Heavy and light chain changes in an antibody Fv against a bacterial DUF4286 family protein

Target, a DUF4286 family protein from bacteria: MSLYYIISCDAVPGEEENLDEFLSQRAVPFWVSQPGVRAVQVLGTILSDDSKRLIIIEVADLEDLERIQAQREHRHLRRQLLAYAGHATSQIYYTVAFVSAP
Starting antibody Fv, heavy chain (VH) then light chain (VL): VH: QVQLLQSGAELVRPGSSVKISCKASGYTFTNFVMHWVKQRPGQGLEWIGQIYLRRGRIHYNGNFRDKATLTADKSSSTAYMHLSSLTSEDSAVYFCARHLQLYGPLAYWGQGTLVTVSA VL: DIQMTQSPASLSVSVGETVTITCRASENLYASLIWYQQKQGKSPQLLVYAARRLADGVPSRFSGSGSGTQYSLKINSLQSEDFGSYYCQHSYKRPRTFGAGTKLEIK

A model of the two together, with the target as the first chain:
């Protein structure tokens, strides 16, 4: 059963497109390339204030997540994120329920 | 179905200019970035630049900053590239392309527009 | 700008053989590496992205690998429809440069 590592952040004003490029072109390829990562999704909001981003990383288990977070490349990407976004928070989630619609 | 339909081939003289169109269909035009790519005959691909249509932000490859101008018409879902001060080095096929999703790899390509600069 | 060194420039191989094309970047791409196929007279087509992910509809005989500055595209059991040109591209930062390409000829 997957765990979900979910990061929430706010784009620095005026950096929304640069944040989206960073997340999509640098962060997503890094995460999805890692053993144990099953999927990566980046979500934005549907409002005139398009500053919120949610990064959802599906991993097989906590050991995989800890190994990835220990890498120099992960630390480098985390530092790069600070150029584009603030108020980053993260949590690790497990699935309580899931049913796909027909 | 995402489709990018480019304008037809151009035969032009040195020193003139040309404007290539890329008409998009099958998606919400203003939500995506449009890219332009150059391919000289028998040579590889060169990224020209991109235009983010929601806010109109443009980024150029430095090699094209004084050569290419990217614009778009949101009402017709058409992206444009204007090439100025044409030389033989500008003779190439030019492609428009869109990301698979909002960003990511370029998955949707126009058919290409051949520009021939002939003395 | 990130330099992309692609090799070989051309390759003549027979149907059924295995081919490896390499792409080296001048700096760490963090797996932001893409492979395209371009058949003669056609637009480029996406094969692989994020270094290892096959695009939808791409046969499993294609595989991408690599990390850091070194990446490869492998074609197992080459088919006649696989000849053409192959390009790597990074998407790590602007400008998004391409490798010089590999022309794959079937012999």
């Amino acid at each position: 059963m997957s765990l979900y590592y979910i990061i929430s952040c706010d784009a620095v004003p005026g950096e929304e497109e640069n944040l989206d490029e960073f997340l999509s072109q640098r962060a997503v390829p890094f995460w999805v390339s890692q053993p144990g990562v099953r999927a990566v999704q980046v979500l934005g909001t549907i409002l005139s204030d398009d500053s919120k981003r949610l990064i959802i990383i599906e991993v097989a288990d906590l050991e995989d997540l800890e190994r990835i977070q220990a890498q120099r490349e992960h630390r480098h990407l985390r530092r790069q994120l600070l150029a584009y976004a603030g108020h980053a928070t993260s949590q690790i989630y497990y699935t309580v329920a899931f049913v796909s619609a027909p | 179905q995402v489709q990018l339909l480019q304008s037809g081939a151009e035969l032009v003289r040195p020193g003139s200019s040309v404007k290539i169109s890329c008409k998009a269909s099958g998606y919400t035009f203003t939500n995506f970035v449009m890219h332009w790519v150059k391919q000289r005959p028998g040579q590889g691909l060169e990224w020209i630049g991109q235009i983010y249509l929601r806010r109109g932000r443009i980024h150029y490859n430095g090699n094209f900053r004084d050569k290419a101008t990217l614009t778009a018409d949101k009402s017709s879902s058409t992206a444009y590239m204007h090439l100025s001060s044409l030389t033989s080095e500008d003779s190439a096929v030019y492609f428009c392309a869109r990301h698979l999703q909002l960003y990511g790899p370029l998955a949707y390509w126009g058919q290409g527009t051949l520009v021939t600069v002939s003395a | 700008d990130i330099q992309m060194t692609q090799s070989p420039a051309s390759l003549s191989v027979s149907v059924g053989e295995t081919v490896t094309i390499t792409c080296r970047a001048s700096e760490n791409l963090y797996a932001s590496l893409i492979w395209y196929q371009q058949k003669q007279g056609k637009s480029p087509q996406l094969l692989v992205y994020a270094a290892r992910r096959l695009a939808d509809g791409v046969p499993s005989r294609f595989s991408g690998s690599g990390s850091g500055t070194q990446y490869s595209l492998k074609i197992n059991s080459l088919q006649s429809e696989d000849f053409g040109s192959y390009y790597c591209q990074h998407s790590y930062k602007r400008p998004r440069t391409f490798g010089a390409g590999t022309k794959l000829e079937i012999k």

The site is largely acidic. Target Glu16, Glu17, Asp20 and Glu21 lie along a helix that runs on to Ser24, Gln25 and Arg26, with Asp50 and Arg53 close by. The heavy chain mostly covers this charged part. The light chain covers Pro29, Phe30, Val32 and Ser33, reaches a second helix at Glu73, His76, Leu77 and Gln80, and sends Arg94 and Arg96 to Glu21. Every structure and every binding outcome here is computed from modelled complexes, not measured. Residues are numbered sequentially along each chain. Each mutant is compared with the reference, the best design so far, and replaces it only if predicted to be better.

What happens when two neighbors in light CDR-L3 change together, as light p.Ser91Trp/p.Tyr92Ile?

Prediction: the mutant is computed to be far less favorable, and the reference stays. Light Ser91 hardly meets target Gln25, but light Tyr92 packs on Arg26, bonds to it through its backbone and hydrogen-bonds to Gln80. The model finds no reliable placement for the mutant, so its contacts cannot be read. Losing a polar aromatic side chain and adding a bulky one may both contribute.

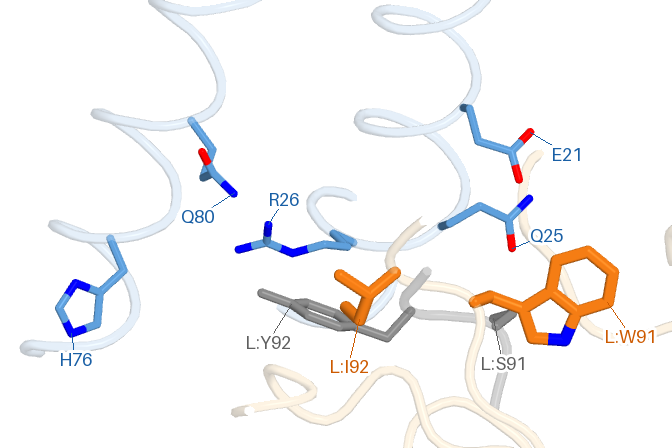
Light p.Ser91Trp/p.Tyr92Ile near target Glu21, Gln25, Arg26, His76 and Gln80, with old side chains gray, new ones orange and target residues blue. Each close-up shows one of several predicted models, with close polar atoms joined by dashes; some don't hold up in repeat predictions, and the text doesn't count them.

Can both chains change at once, with heavy p.Tyr103Asn in CDR-H3 and light p.Tyr92Arg in CDR-L3?

Prediction: this mutant is much less likely to bind, by the model. In the reference, heavy Tyr103 packs on target Asp20, Glu21 and Ser24, while light Tyr92 holds Arg26 and Gln80. No trustworthy complex emerges for the mutant. Placing an arginine beside target Arg26 plausibly adds repulsion, though the pair cannot show which mutation matters more.

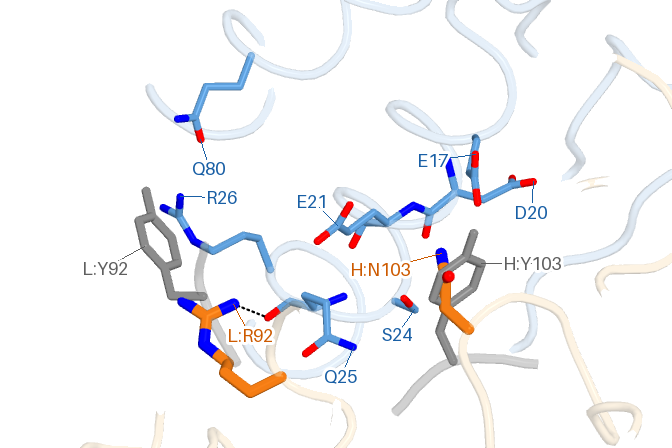
Heavy p.Tyr103Asn and light p.Tyr92Arg near target Glu17, Asp20, Glu21, Ser24, Gln25, Arg26 and Gln80.

Does heavy position 54, in CDR-H2, need its charge? The mutation is heavy p.Arg54Leu.

Prediction: the change is computed to be strongly unfavorable. Heavy Arg54 forms a salt bridge with target Asp50, and with leucine the modelled complex is no longer confident. The likely reason is simple: leucine has no charge to offer an aspartate.

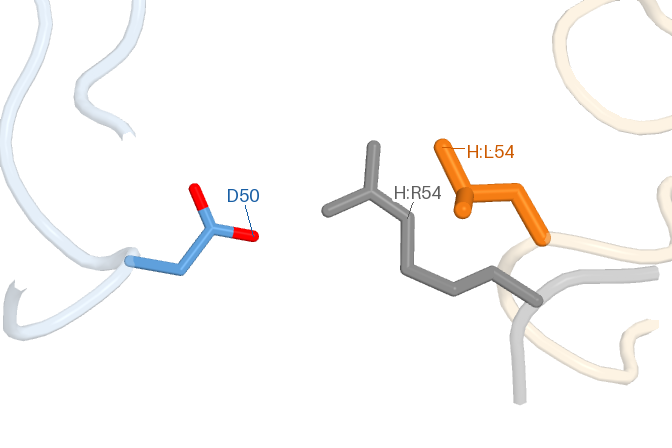
Heavy p.Arg54Leu near target Asp50.

What if heavy p.Arg55Gly in CDR-H2 is combined with heavy p.Tyr103Leu in CDR-H3?

Prediction: a far poorer binder is expected, and the reference is kept. Heavy Arg55 makes a salt bridge with target Glu16 and packs on Glu17; heavy Tyr103 packs on Asp20, Glu21 and Ser24. The mutant has no dependable pose. Glycine removes a charged side chain and leucine an aromatic one, so either loss could be responsible.

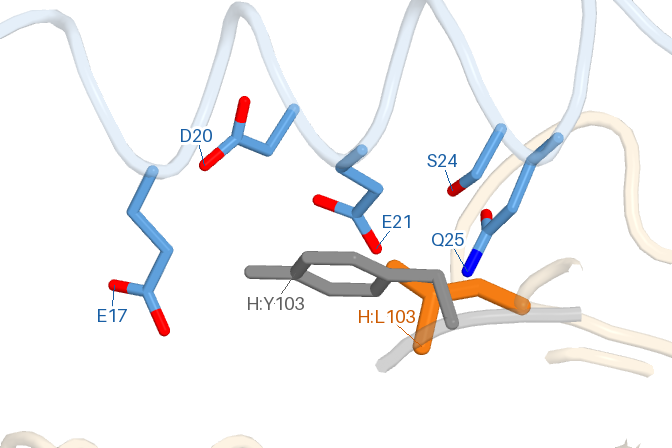
Heavy p.Tyr103Leu near target Glu17, Asp20, Glu21, Ser24 and Gln25.

How does a smaller polar residue fare at heavy position 52 in CDR-H2, through heavy p.Tyr52Asn?

Prediction: the mutant is computed to be far more favorable and becomes the new reference. Heavy Tyr52 only packs on target Glu17, whereas Asn52 packs there and also hydrogen-bonds to it. Nearby, heavy His59 gains a hydrogen bond to Glu17 and heavy Arg55 a salt bridge with Asp20, though Arg55 also sits close to the like-charged Arg53. Light Arg52 loses its bond to the Ser33 backbone. A compact amide probably suits this acidic spot better than a large ring.

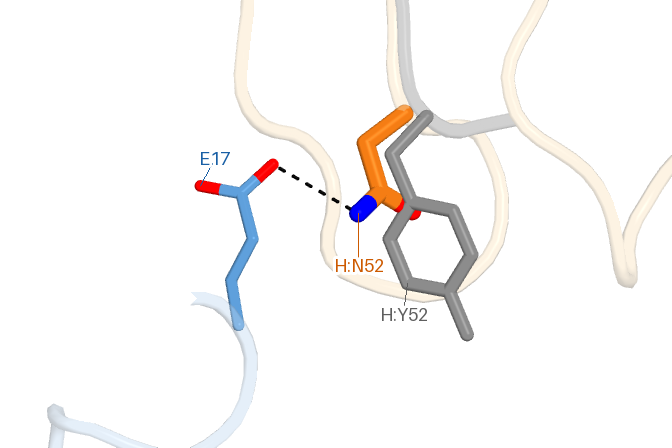
Heavy p.Tyr52Asn near target Glu17.

Would histidine serve at heavy position 54 when light position 91 also changes, as heavy p.Arg54His with light p.Ser91Phe?

Prediction: the model sees almost no difference, and the reference stays. Heavy His54 replaces the salt bridge to target Asp50 with a hydrogen bond. Light Phe91 still packs on Gln25 but loses the backbone hydrogen bond that Ser91 makes. Histidine can at least keep a polar link to the aspartate, which may limit the cost.

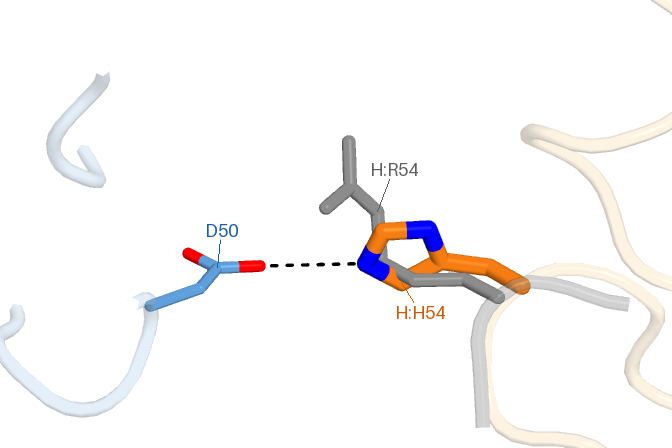
Heavy p.Arg54His near target Asp50.

Are two positively charged residues interchangeable at light position 94 in CDR-L3? The mutation is light p.Arg94Lys.

Prediction: the mutant is less likely to bind, by the model. Lysine keeps the salt bridge with target Glu21, so the local contact does not explain the drop. The one recorded loss lies elsewhere, where heavy His59 gives up its hydrogen bond to Glu17.

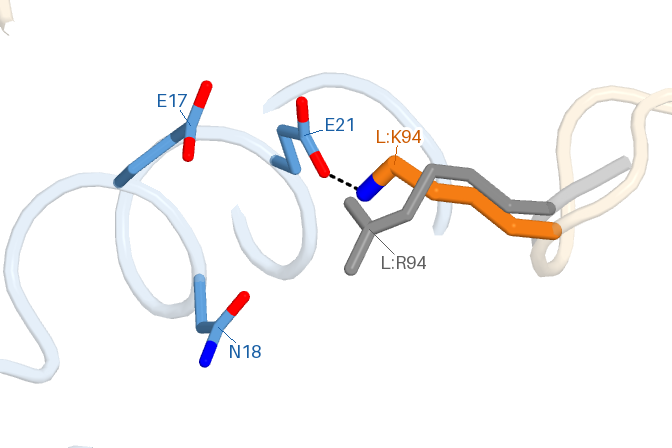
Light p.Arg94Lys near target Glu17, Asn18 and Glu21.

Is there room for a small side chain at heavy position 104 in CDR-H3, as heavy p.Gly104Ser?

Prediction: the mutation is computed to be very unfavorable. Heavy Gly104 bonds through its backbone to target Gln25; Ser104 loses that bond and only grazes Ser24. Heavy Arg57 also loses the Gly14 backbone, heavy Tyr103 its packing on Glu21, and light Tyr30 its packing on Phe30. New bonds from light Arg52 and Arg53 to the backbones of Ser33 and Val37 do not make up for this. Even a small added side chain may be too much here.

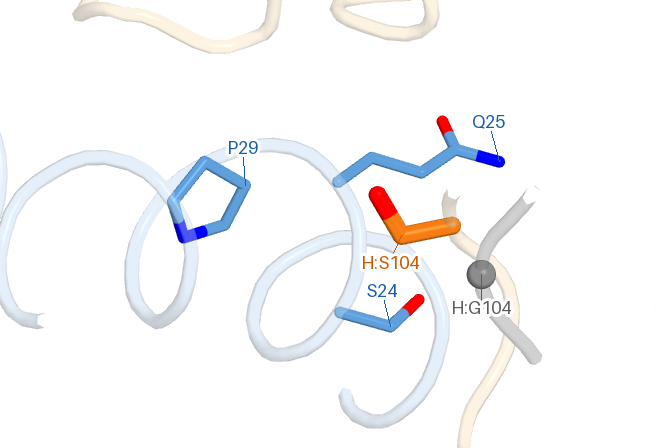
Heavy p.Gly104Ser near target Ser24, Gln25 and Pro29.

What follows from two heavy-chain changes, p.Arg57Ile in CDR-H2 and p.Tyr103Asn in CDR-H3?

Prediction: binding is expected to be far worse, so the reference remains. Heavy Arg57 hydrogen-bonds to the backbone of target Gly14 and packs on Glu17, and Tyr103 packs on Asp20, Glu21 and Ser24. The mutant's placement is not reliable. Isoleucine cannot make the polar bond, but the two effects are not separated.

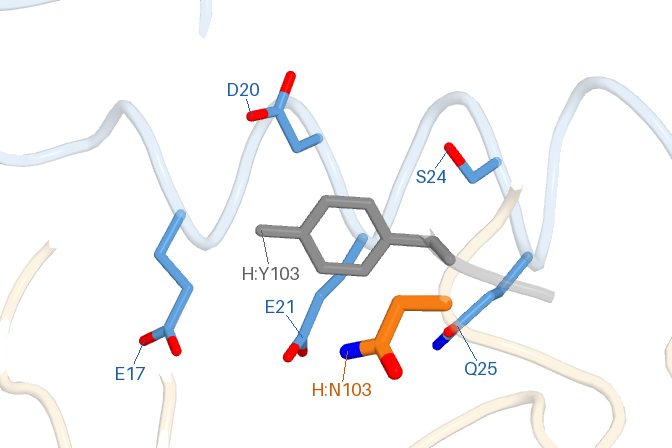
Heavy p.Tyr103Asn, laid onto the earlier design's pose, near target Glu17, Asp20, Glu21, Ser24 and Gln25.

Does a large aromatic residue help at light position 31 in CDR-L1, through light p.Ala31Phe?

Prediction: it is computed to be about as favorable as the reference, which is kept. Light Ala31 packs on target Pro29; Phe31 extends that to Phe30 and Ser33, and light Arg52 regains the Ser33 backbone. Yet neighboring light Tyr30 loses both its backbone bond to Phe30 and its packing there. The gains and losses seem to offset each other.

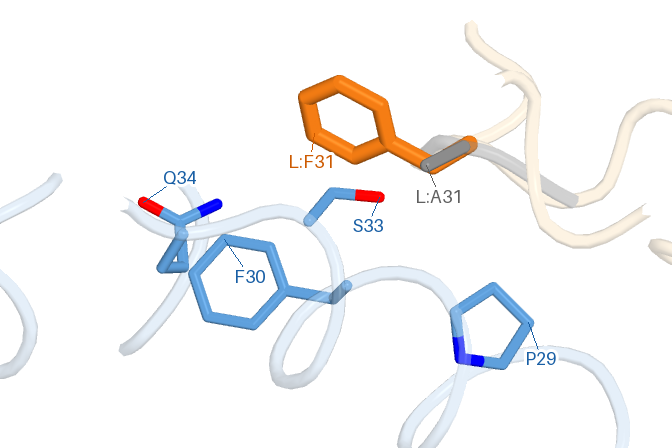
Light p.Ala31Phe near target Pro29, Phe30, Ser33 and Gln34.

Can an aromatic residue stand in for a charge at heavy position 55, as heavy p.Arg55Tyr with light p.Ser91Gly?

Prediction: this mutant is more likely to bind, by the model, and becomes the reference. Heavy Arg55 has salt bridges with target Asp20 and Asp50 but sits near Arg53. Tyr55 packs on Glu16, Glu17 and Asp20 and hydrogen-bonds to Asp20 and Arg53. Light Gly91 loses most contact with Gln25, while light Arg52 regains the Ser33 backbone. Removing the like charge beside Arg53 may help, but the two mutations are not tested apart.

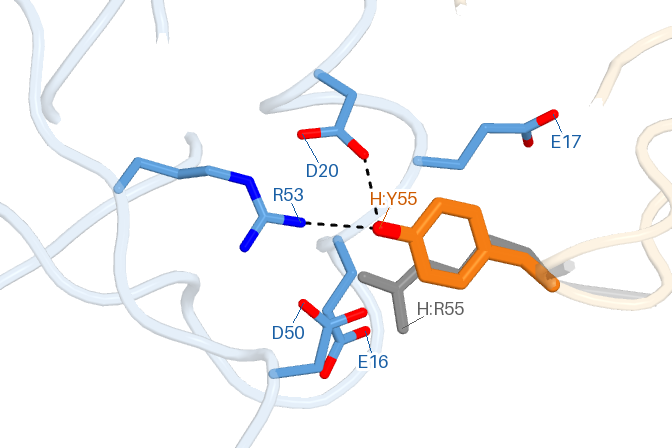
Heavy p.Arg55Tyr near target Glu16, Glu17, Asp20, Asp50 and Arg53.

How much do two light-chain arginines matter, when light p.Arg52Leu in CDR-L2 joins light p.Arg96Lys in CDR-L3?

Prediction: little changes overall, and the reference stays. Light Leu52 still packs on target Ser33 but cannot bond to its backbone. Light Lys96 loses the salt bridge with Glu21 and barely reaches Gln25. Heavy Tyr103 gains packing on Gln25, which may offset part of the loss.

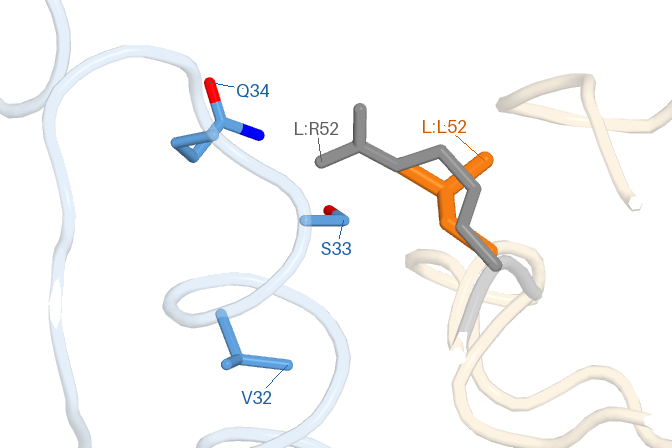
Light p.Arg52Leu near target Val32, Ser33 and Gln34.

What do heavy p.Arg54Lys in CDR-H2 and light p.Arg96Tyr in CDR-L3 do together?

Prediction: the pair is computed to be more favorable and is carried forward as the reference. Heavy Lys54 keeps the salt bridge with target Asp50, despite lying near Arg53. Light Tyr96 trades its salt bridge with Glu21 for hydrogen bonds to Glu21 and Gln25. Heavy Tyr103 also packs on Gln25, and light Gly91 bonds to it through its backbone. The added polar contacts around Gln25 may explain the gain, though neither mutation is isolated.

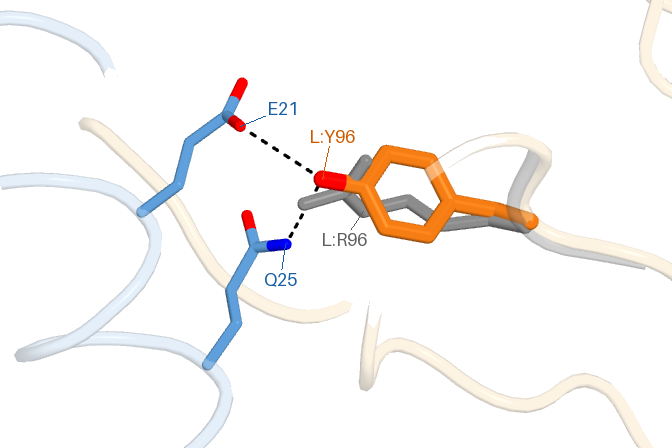
Light p.Arg96Tyr near target Glu21 and Gln25.

Could a lysine work at heavy position 103, tested as heavy p.His99Asn/p.Tyr103Lys, both in CDR-H3?

Prediction: the mutant is much less likely to bind, by the model. Yet Lys103 keeps the packing on target Asp20, Glu21, Ser24 and Gln25, and swaps a hydrogen bond to Asp20 for a salt bridge with Glu21. Position 99 hardly touches Gln25 either way. These contacts do not account for so large a drop.

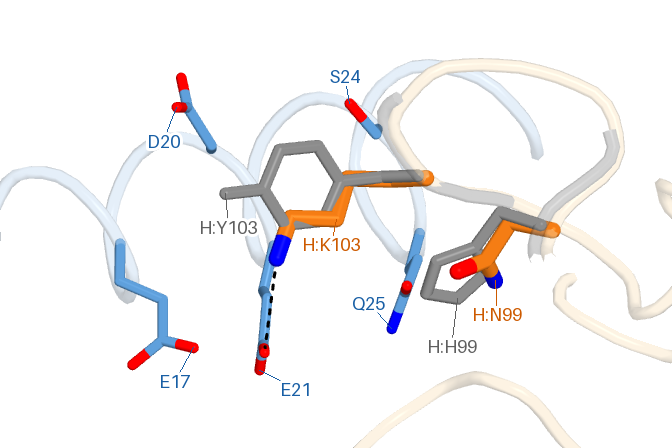
Heavy p.His99Asn/p.Tyr103Lys near target Glu17, Asp20, Glu21, Ser24 and Gln25.

Is the hydroxyl of light Tyr92 needed? The mutation is light p.Tyr92Phe.

Prediction: the outcome is nearly unchanged, and the reference is retained. Phe92 keeps the backbone bond to target Arg26 and the packing on it, losing only the hydrogen bond to Gln80. The aromatic ring seems to count for more than the hydroxyl.

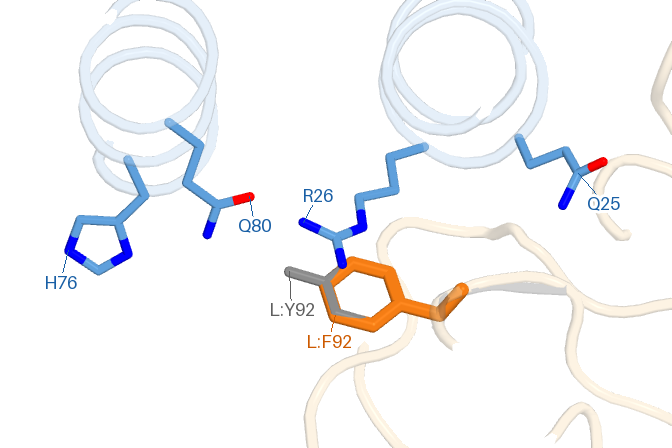
Light p.Tyr92Phe near target Gln25, Arg26, His76 and Gln80.

What if two polar light-chain residues are trimmed, as light p.Ser32Ala in CDR-L1 and light p.Arg94Asn in CDR-L3?

Prediction: the result is computed to be far less favorable. Light Ser32 hydrogen-bonds to the backbone of target Gln25 and packs on Pro29, while light Arg94 pairs with Glu21. The mutant yields no confident complex. Alanine cannot make the first bond and asparagine lacks the charge for the second, but their shares are unknown.

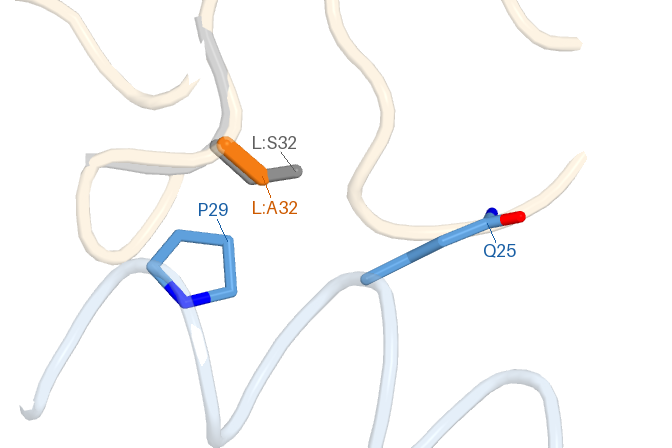
Light p.Ser32Ala, laid onto the earlier design's pose, near target Gln25 and Pro29.

The best design carries heavy Asn52, Lys54 and Tyr55 with light Gly91 and Tyr96, and is computed to be far more favorable than the start: VH: QVQLLQSGAELVRPGSSVKISCKASGYTFTNFVMHWVKQRPGQGLEWIGQINLKYGRIHYNGNFRDKATLTADKSSSTAYMHLSSLTSEDSAVYFCARHLQLYGPLAYWGQGTLVTVSA VL: DIQMTQSPASLSVSVGETVTITCRASENLYASLIWYQQKQGKSPQLLVYAARRLADGVPSRFSGSGSGTQYSLKINSLQSEDFGSYYCQHGYKRPYTFGAGTKLEIK

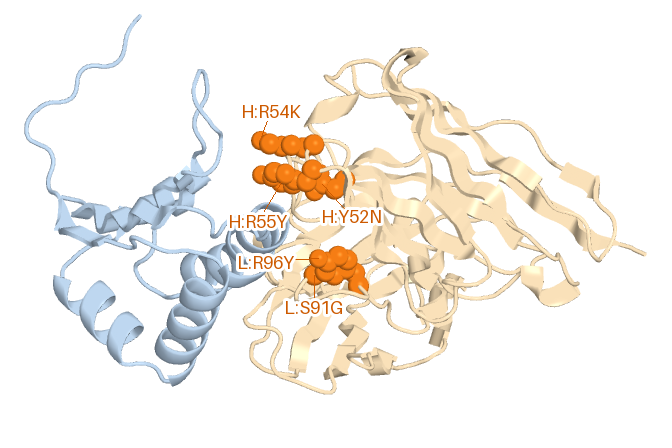
The whole final complex, with the target pale blue, the binder pale orange and the side chains that differ from the start shown as orange spheres.

So what does this target want from a binder? The predictions favor a polar, partly positive heavy chain over the acidic helix. Asparagine at heavy 52 has the clearest support, since it was tested alone. Heavy 54 should keep a polar or charged link to target Asp50: lysine and histidine are tolerated in pairs, while leucine alone fails. Tyrosine looks suitable at heavy 55. Heavy 103 is best left as tyrosine, since asparagine, leucine and lysine all do badly, though always with a partner mutation. Heavy 104 should stay glycine.

On the light chain, the predictions favor an aromatic residue at 92, arginine at 94 and, less certainly, tyrosine at 96. Serine at 32 is worth keeping, with the doubt that its loss was tested only alongside a change at 94. Positions 31 and 52 appear more forgiving. The main things to avoid are greasy replacements for residues that pair with acids, and extra bulk at heavy 104.